User: The target is a DUF3006 domain-containing protein from unclassified Halobacteriales.

Target sequence: MVQCWLVERDYGSRNLITLVYATPDGEREHRKEIPVTAIRNGAVTVTAAKAIDETDLTAAADPDRYRQEIERLRDEHEPDDTL

Starting nanobody, numbered sequentially along the chain: QVQLVESGGGLVQAGDSLRLSCAASGRTSSIYAVAWFRQAPGKEREFVAAINLYRGTTYYADSVRGRFTISKDNAKNTVNLRMNSLKSEDTAIYYCAASLFWYRDWGDAEDLIDYWGQGTQVTVSS

The two are predicted to dock like this:
């Protein structure tokens, strides 16, 4: 389990939000699509950080940007802060 | 609970410039994007411009591209809309909007916005 931080919250289409959590060094990520309605009705809680199994991590799409964003997120948020 | 307050609206002449500001208070650290929408009399509210607060990405409606600039002022913690080359068609109430998410298609995003400001009137006389 690695603590990962929320670096992307992109609405694409069809009520789906893409959430990306990245490792603090920015090198690995977990990417998941969730219905926006599930977030808004409380069925899914989105937190600033999340513990993710290392086996579920893949190479990050934007390592340098994610690392920099995580530095800001950790300064501004507690890990369990919710949207 | 985020409160958004717009300022900078007013009466100007066609061809003039105007700068709107949006100040946020409350639980602002969760906001991911800020946008401006506008509503002219008798028309539906329409998207104008958006900025991603983390990435700095901007996006503009076709009708304002090249004339309007959305930016973040980190010193004042505001989001600004600089409107150049104003036309009578730009007359509207301008609303600041805040979202927890970045949208691919902002033209369809109105119903998805998390927080709205009260609006500021911009009137462009010919």
């Amino acid at each position: 389990m690695v603590q990962c931080w929320l670096v992307e919250r992109d609405y694409g289409s069809r009520n789906l939000i893409t959430l990306v959590y990245a490792t603090p060094d920015g090198e690995r990520e977990h990417r998941k699509e969730i219905p926006v309605t599930a977030i808004r009705n409380g069925a899914v809680t989105v937190t600033a950080a999340k513990a993710i199994d290392e086996t579920d991590l893949t190479a990050a799409a934007d390592p340098d940007r994610y690392r920099q964003e995580i530095e800001r997120l950790r300064d501004e948020h507690e890990p369990d802060d919710t949207l | 609970q985020v409160q958004l307050v717009e300022s900078g609206g007013g009466l100007v002449q066609a061809g003039d410039s105007l700068r709107l500001s949006c100040a946020a208070s409350g639980r602002t650290s969760s906001i991911y994007a800020v946008a401006w929408f506008r509503q002219a009399p008798g028309k539906e509210r329409e998207f104008v411009a958006a900025i991603n607060l983390y990435r700095g990405t901007t996006y503009y409606a076709d009708s304002v591209r090249g004339r309007f600039t959305i930016s973040k002022d980190n010193a004042k913690n505001t989001v600004n809309l600089r409107m150049n080359s104003l036309k009578s068609e730009d007359t509207a109430i301008y609303y600041c909007a805040a979202s927890l998410f970045w949208y691919r298609d902002w033209g369809d995003a109105e119903d998805l916005i998390d927080y709205w400001g009260q609006g500021t009137q911009v009137t462009v006389s010919s």

Every structure and outcome here is a computed prediction, with no laboratory measurement behind it.

What does L112I do?

Expert: It is expected to reduce affinity. Leu112, in the binder's CDR3, rests against target Tyr11 and hydrogen-bonds through its backbone to target Arg40. The mutant has no reliable pose, but isoleucine's branching next to the backbone may fit poorly here.

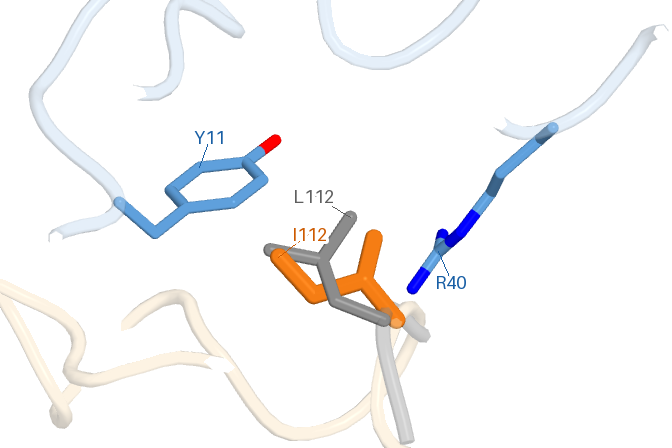
L112I near target Tyr11 and Arg40, with the old side chain gray, the new one orange and target residues blue. Throughout, dashed lines are the polar contacts of just the one model drawn; the text goes by what most predictions agree on, which may be fewer bonds.

User: What about F101Y/L112N?

Expert: This mutant is expected to be a stronger binder and becomes the parent sequence. In CDR3, Phe101 touches target Arg9, Ile17 and Ile39, whereas Tyr101 keeps an aromatic ring and trades Ile39 for Tyr11. Binder Asn112 still meets target Tyr11, and its side chain now supplies the hydrogen bond to Arg40. This comparison cannot separate the two edits.

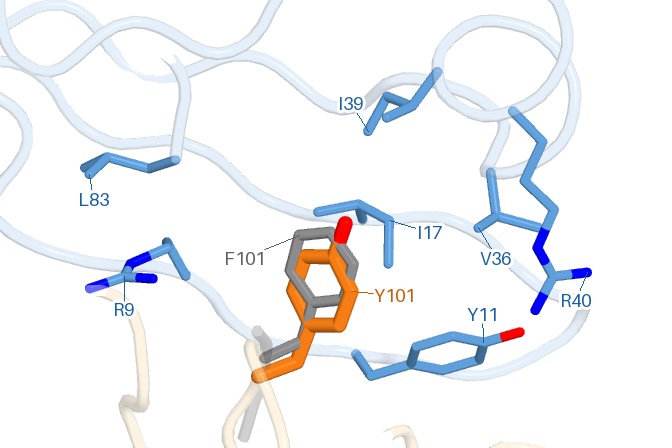
F101Y among target Arg9, Tyr11, Ile17 and Ile39.

User: How does R55L fare?

Expert: A weaker binder is expected. Arg55 in CDR2 forms salt bridges with Glu8 and Asp10 on a target strand, despite lying near the target's positive Arg65. Leucine only leans on Glu8, so losing the charge pairing probably outweighs any relief from repulsion.

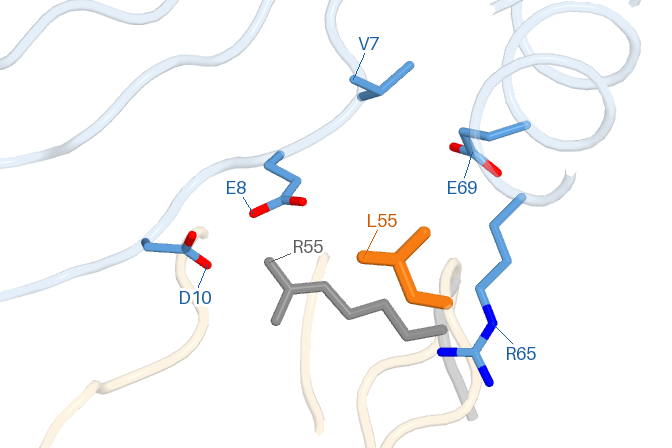
R55L beside target Glu8, Asp10 and Arg65.

User: And Y101L?

Expert: It is expected to reduce affinity sharply. The binder's Tyr101 lies against target Arg9, Tyr11 and Ile17, and leucine yields no dependable pose. Hydrophobicity alone seems insufficient where a flat ring can cover arginine and aromatic neighbors.

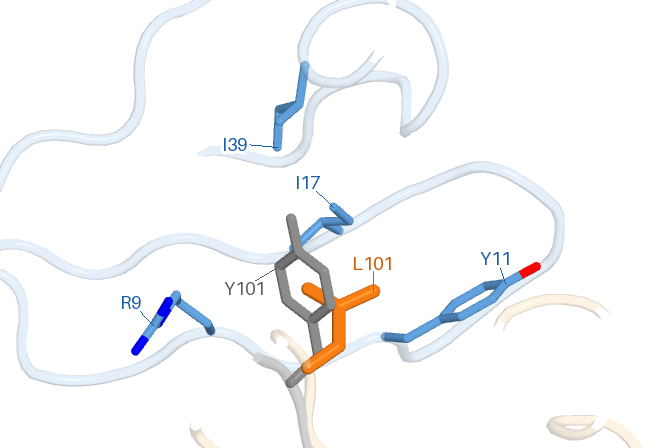
Y101L with target Arg9, Tyr11 and Ile17.

User: What happens with Y103K?

Expert: The mutant is expected to be a much weaker binder. Tyr103 in CDR3 nestles against target Tyr11, while the lysine version cannot be placed with confidence. A flexible, charged chain is probably a poor substitute for ring-to-ring contact.

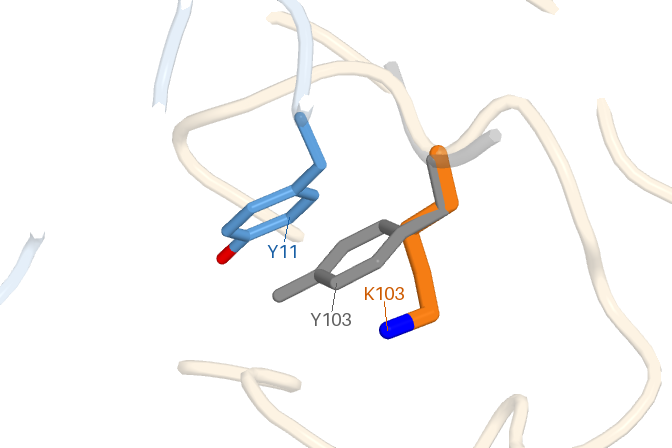
Y103K next to target Tyr11.

User: What is the effect of Y54S?

Expert: It is expected to enhance affinity, and it joins the parent sequence. Tyr54 in CDR2 presses on the target helix at Glu69, Arg72 and Leu73. Serine instead hydrogen-bonds to Arg65 and Glu69, suggesting that this charged surface suits a small polar group.

Elsewhere, Arg27 in CDR1 gains hydrogen bonds to target His77 and the Glu76 backbone, plus a salt bridge with Asp81. Binder Ser30, Arg55 and Tyr101 give up packing on target Leu83, Glu8 and Tyr11, respectively.

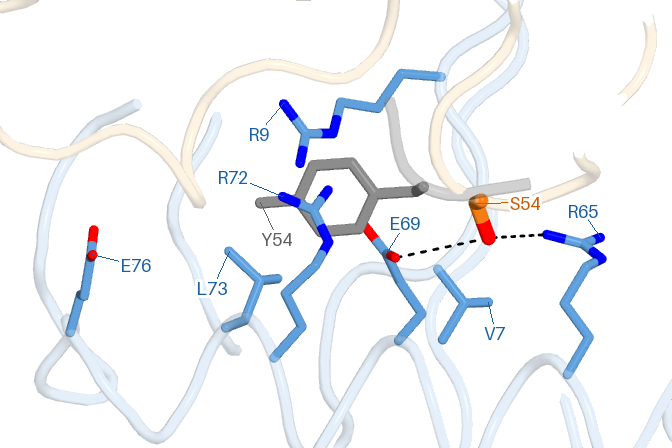
Y54S with target Arg65, Glu69, Arg72 and Leu73.

User: How about I31M/Y32F?

Expert: Together they are expected to reduce affinity greatly. In CDR1, the Ile31 backbone hydrogen-bonds to target Arg72, while Tyr32 lies across target Glu8 and Arg9 and bonds to the Val7 backbone. No trustworthy pose emerges. Phenylalanine lacks the hydroxyl for that bond, but methionine could also be responsible.

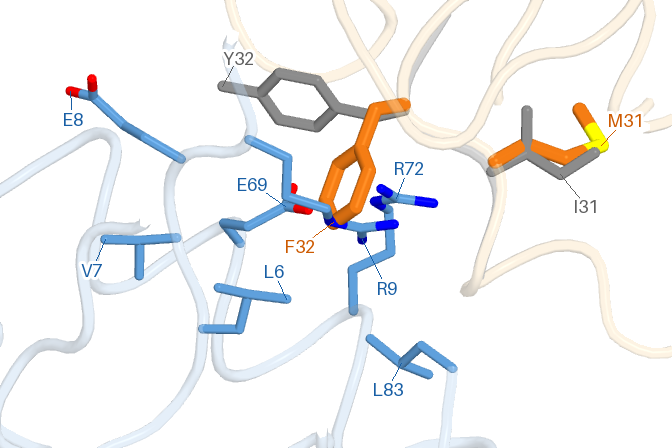
I31M/Y32F laid onto the earlier design's pose, near target Val7, Glu8, Arg9 and Arg72.

User: And R27Y/Y32S?

Expert: A far weaker binder is expected, and its placement is uncertain. Tyrosine at binder position 27 cannot keep arginine's salt bridge with target Asp81, and serine at 32 is probably too short to reach target Val7. Either loss could matter.

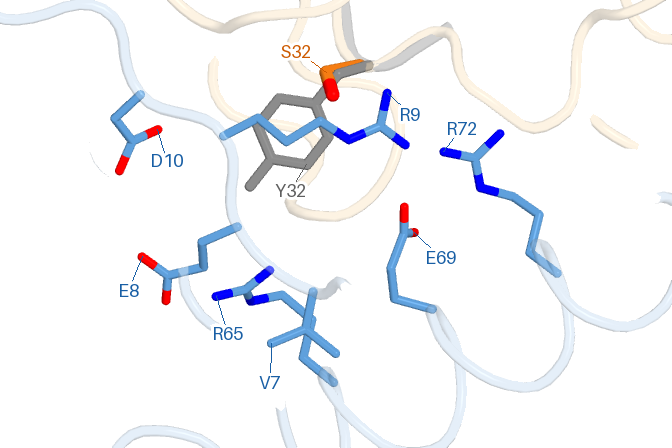
Y32S laid onto the earlier design's pose, near target Val7, Glu8 and Arg9.

User: What does Y32R do?

Expert: It is expected to reduce affinity substantially. Binder Arg32 hydrogen-bonds to the backbone of target Leu6 instead of Val7 and gives up tyrosine's packing on Glu8 and Arg9. Binder Ser30 and Ile31 also lose their backbone bonds to target Arg9 and Arg72. Some packing appears elsewhere, but seemingly too little to make up for a loosened CDR1.

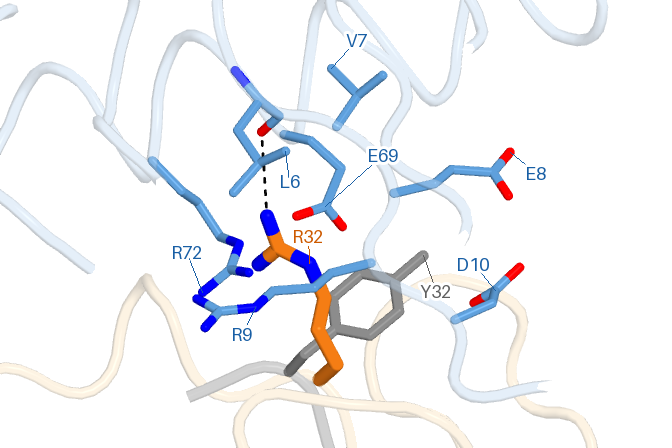
Y32R beside target Leu6, Val7, Glu8 and Arg9.

User: What comes of Y101T?

Expert: This mutant is expected to be a much weaker binder, with no reliable pose. In the present parent sequence, Tyr101 covers target Arg9 and Ile17. Threonine offers a hydroxyl but no ring, so, like leucine, it probably cannot span them.

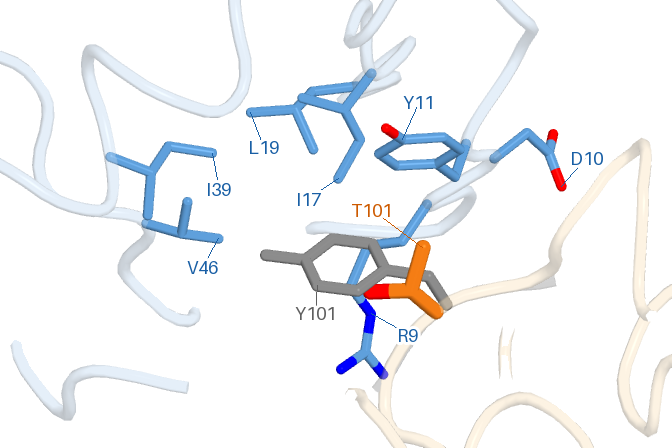
Y101T with target Arg9, Tyr11 and Ile17.

User: How does L100Y compare?

Expert: It is expected to reduce affinity. This CDR3 position keeps its backbone hydrogen bond to target Arg9, and the new ring reaches target Leu83. However, binder Tyr32 loses its bond to target Val7, so the added bulk may disturb CDR1.

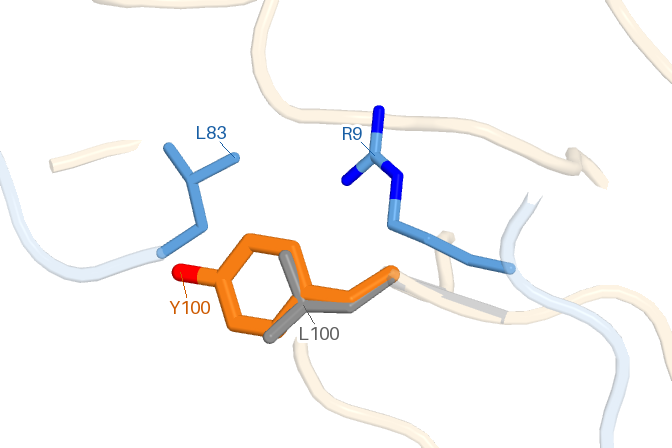
L100Y near target Arg9 and Leu83.

User: What about Y103T?

Expert: The edit is expected to reduce affinity markedly. Binder Thr103 still touches target Tyr11, though with less surface to offer than a ring. Binder Ser29 and Tyr101 gain packing, but Arg27 loses its links to target Glu76, His77 and Asp81, hinting at a shift across the interface.

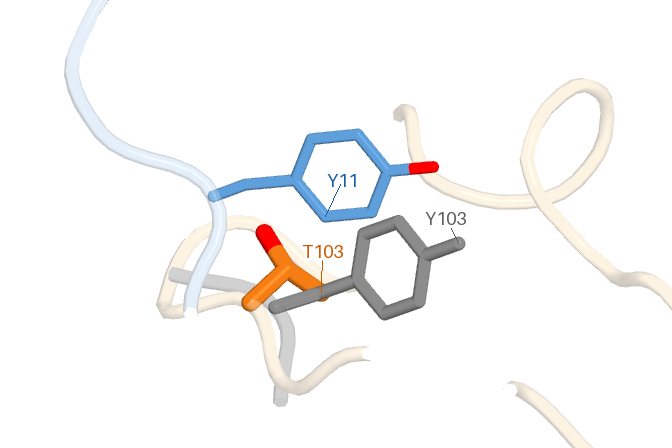
Y103T against target Tyr11.

User: And N112L?

Expert: Affinity is expected to stay about the same, so the parent sequence keeps Asn112. Leucine exchanges the hydrogen bond to target Arg40 for packing on target Tyr11, which binder Tyr101 also touches again. Since this undoes L112N at no evident cost, F101Y probably supplied the earlier gain.

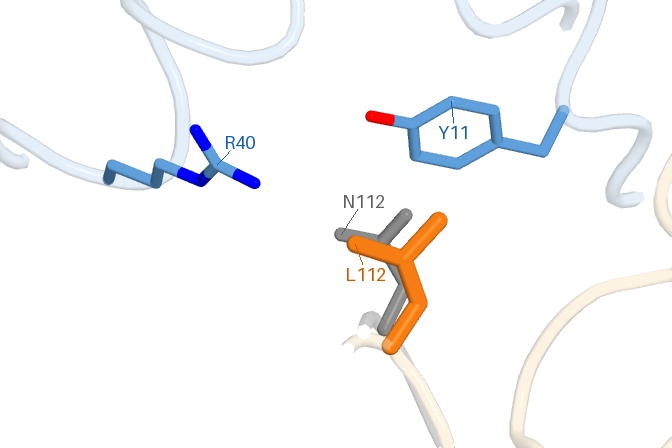
N112L with target Tyr11 and Arg40.

User: What happens with Y32D?

Expert: A much weaker binder is expected, without a credible pose. Aspartate lacks the ring and reach that binder Tyr32 uses along target Val7, Glu8 and Arg9. It may also be repelled by the target's Glu8 and Asp10.

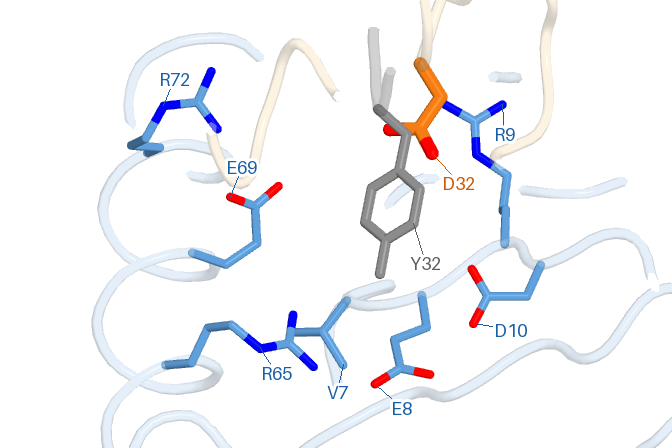
Y32D near target Val7, Glu8, Arg9 and Asp10.

User: How does N112Y fare?

Expert: It is expected to reduce affinity considerably. The ring leans on target Arg40 in place of asparagine's hydrogen bond, and binder Tyr32 loses its bond to target Val7. Leucine and asparagine are similar in size and both branch away from the backbone, so shape may matter more than polarity here.

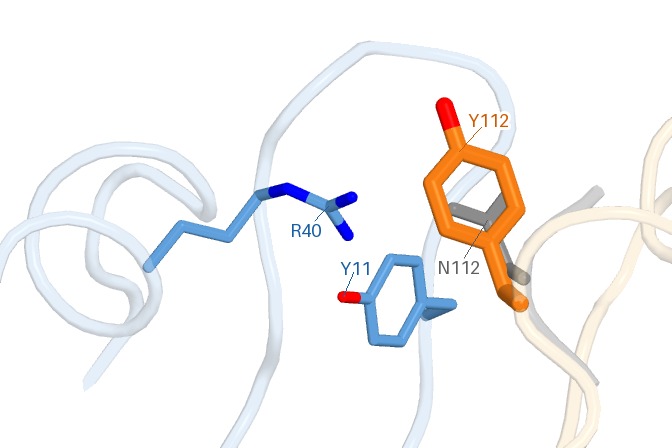
N112Y beside target Tyr11 and Arg40.

User: What does R104S do?

Expert: This mutant is expected to be a stronger binder, and it becomes the parent sequence. Either residue at this CDR3 position pairs backbone to backbone with target Tyr11, so the local contacts do not explain the gain. The smaller side chain may let the loops settle differently: binder Ser29 gains a backbone bond to target Arg9 and Tyr101 meets target Tyr11, although Arg55 loses its salt bridge with target Asp10.

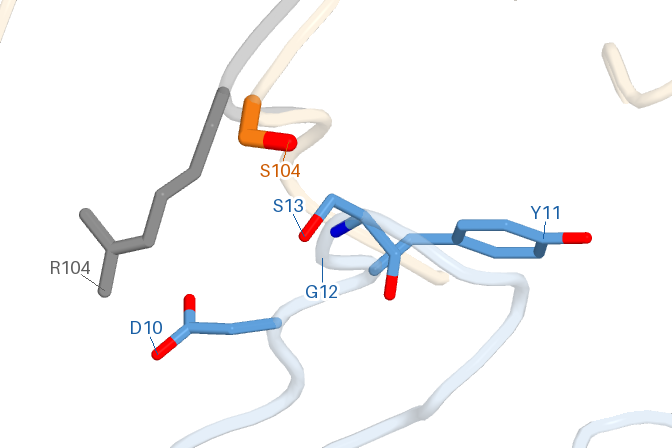
R104S by target Asp10, Tyr11, Gly12 and Ser13.

User: And Y103G?

Expert: It is expected to reduce affinity steeply. Without a side chain, binder position 103 hardly reaches target Tyr11. Binder Asn112 picks up contact there, but Ser29 loses its hold on target Arg9 and Leu73. As with lysine and threonine, the missing ring is the likely cause.

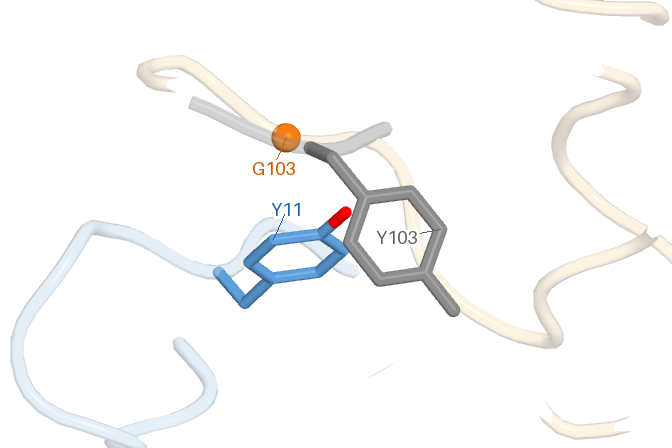
Y103G next to target Tyr11.

User: What about S54G?

Expert: The mutant is expected to be a far weaker binder. Glycine only grazes target Arg65 and Glu69, where serine makes hydrogen bonds, and binder Arg55 regaining target Asp10 does not compensate. Serine's advantage therefore seems to involve its hydroxyl as well as its size.

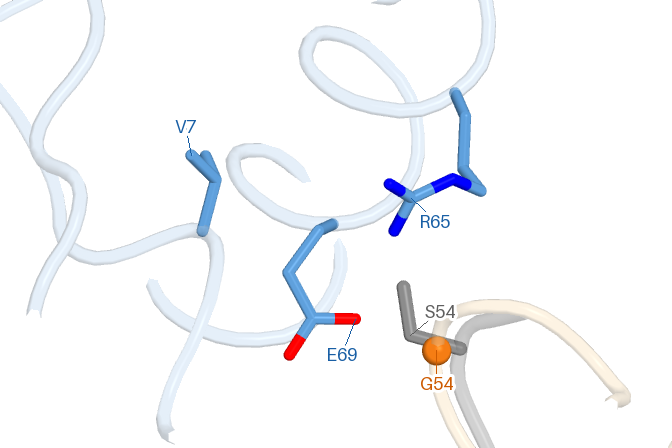
S54G near target Arg65 and Glu69.

User: Which design is best overall, and what does this target want?

Expert: The best carries Y54S/F101Y/R104S/L112N. It is expected to be a much stronger binder than the start, and its interface is confidently modelled.

Final sequence: QVQLVESGGGLVQAGDSLRLSCAASGRTSSIYAVAWFRQAPGKEREFVAAINLSRGTTYYADSVRGRFTISKDNAKNTVNLRMNSLKSEDTAIYYCAASLYWYSDWGDAEDNIDYWGQGTQVTVSS

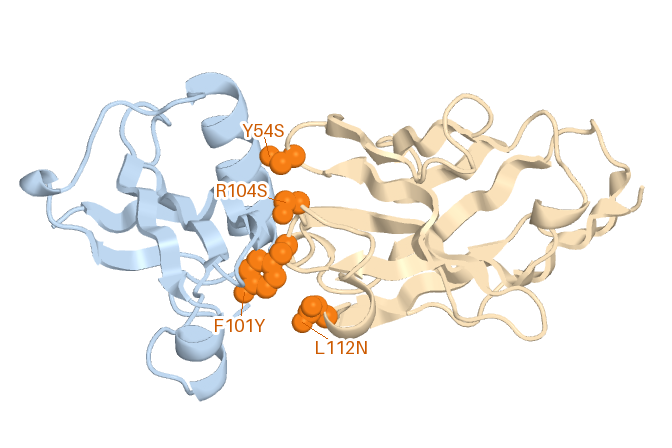
The whole final complex, with the target pale blue, the binder pale orange and side chains differing from the start as orange spheres.

The predictions favor a binder that follows the target strand from Val7 to Tyr11, with backbone hydrogen bonds from binder Leu100, Trp102 and Ser104 and three tyrosines around them. Tyr32 bonds to target Val7 and covers Glu8 and Arg9, Tyr101 lies on target Arg9, Tyr11 and Ile17, and Tyr103 meets target Tyr11.

The target helix bearing Arg65 and Glu69 favors a small hydrogen-bonding serine at binder position 54, with Arg55 beside it to pair with target Glu8. Binder Arg27 and Ser29 hold the region around target Glu76 and His77, though neither is edited alone. Serine is preferred to arginine at binder position 104, and either asparagine or leucine suits 112.

The predictions argue against removing any of the three tyrosine rings, putting glycine or tyrosine at binder position 54, swapping Arg55 for leucine, adding tyrosine's bulk at 100 or 112, or placing isoleucine at 112.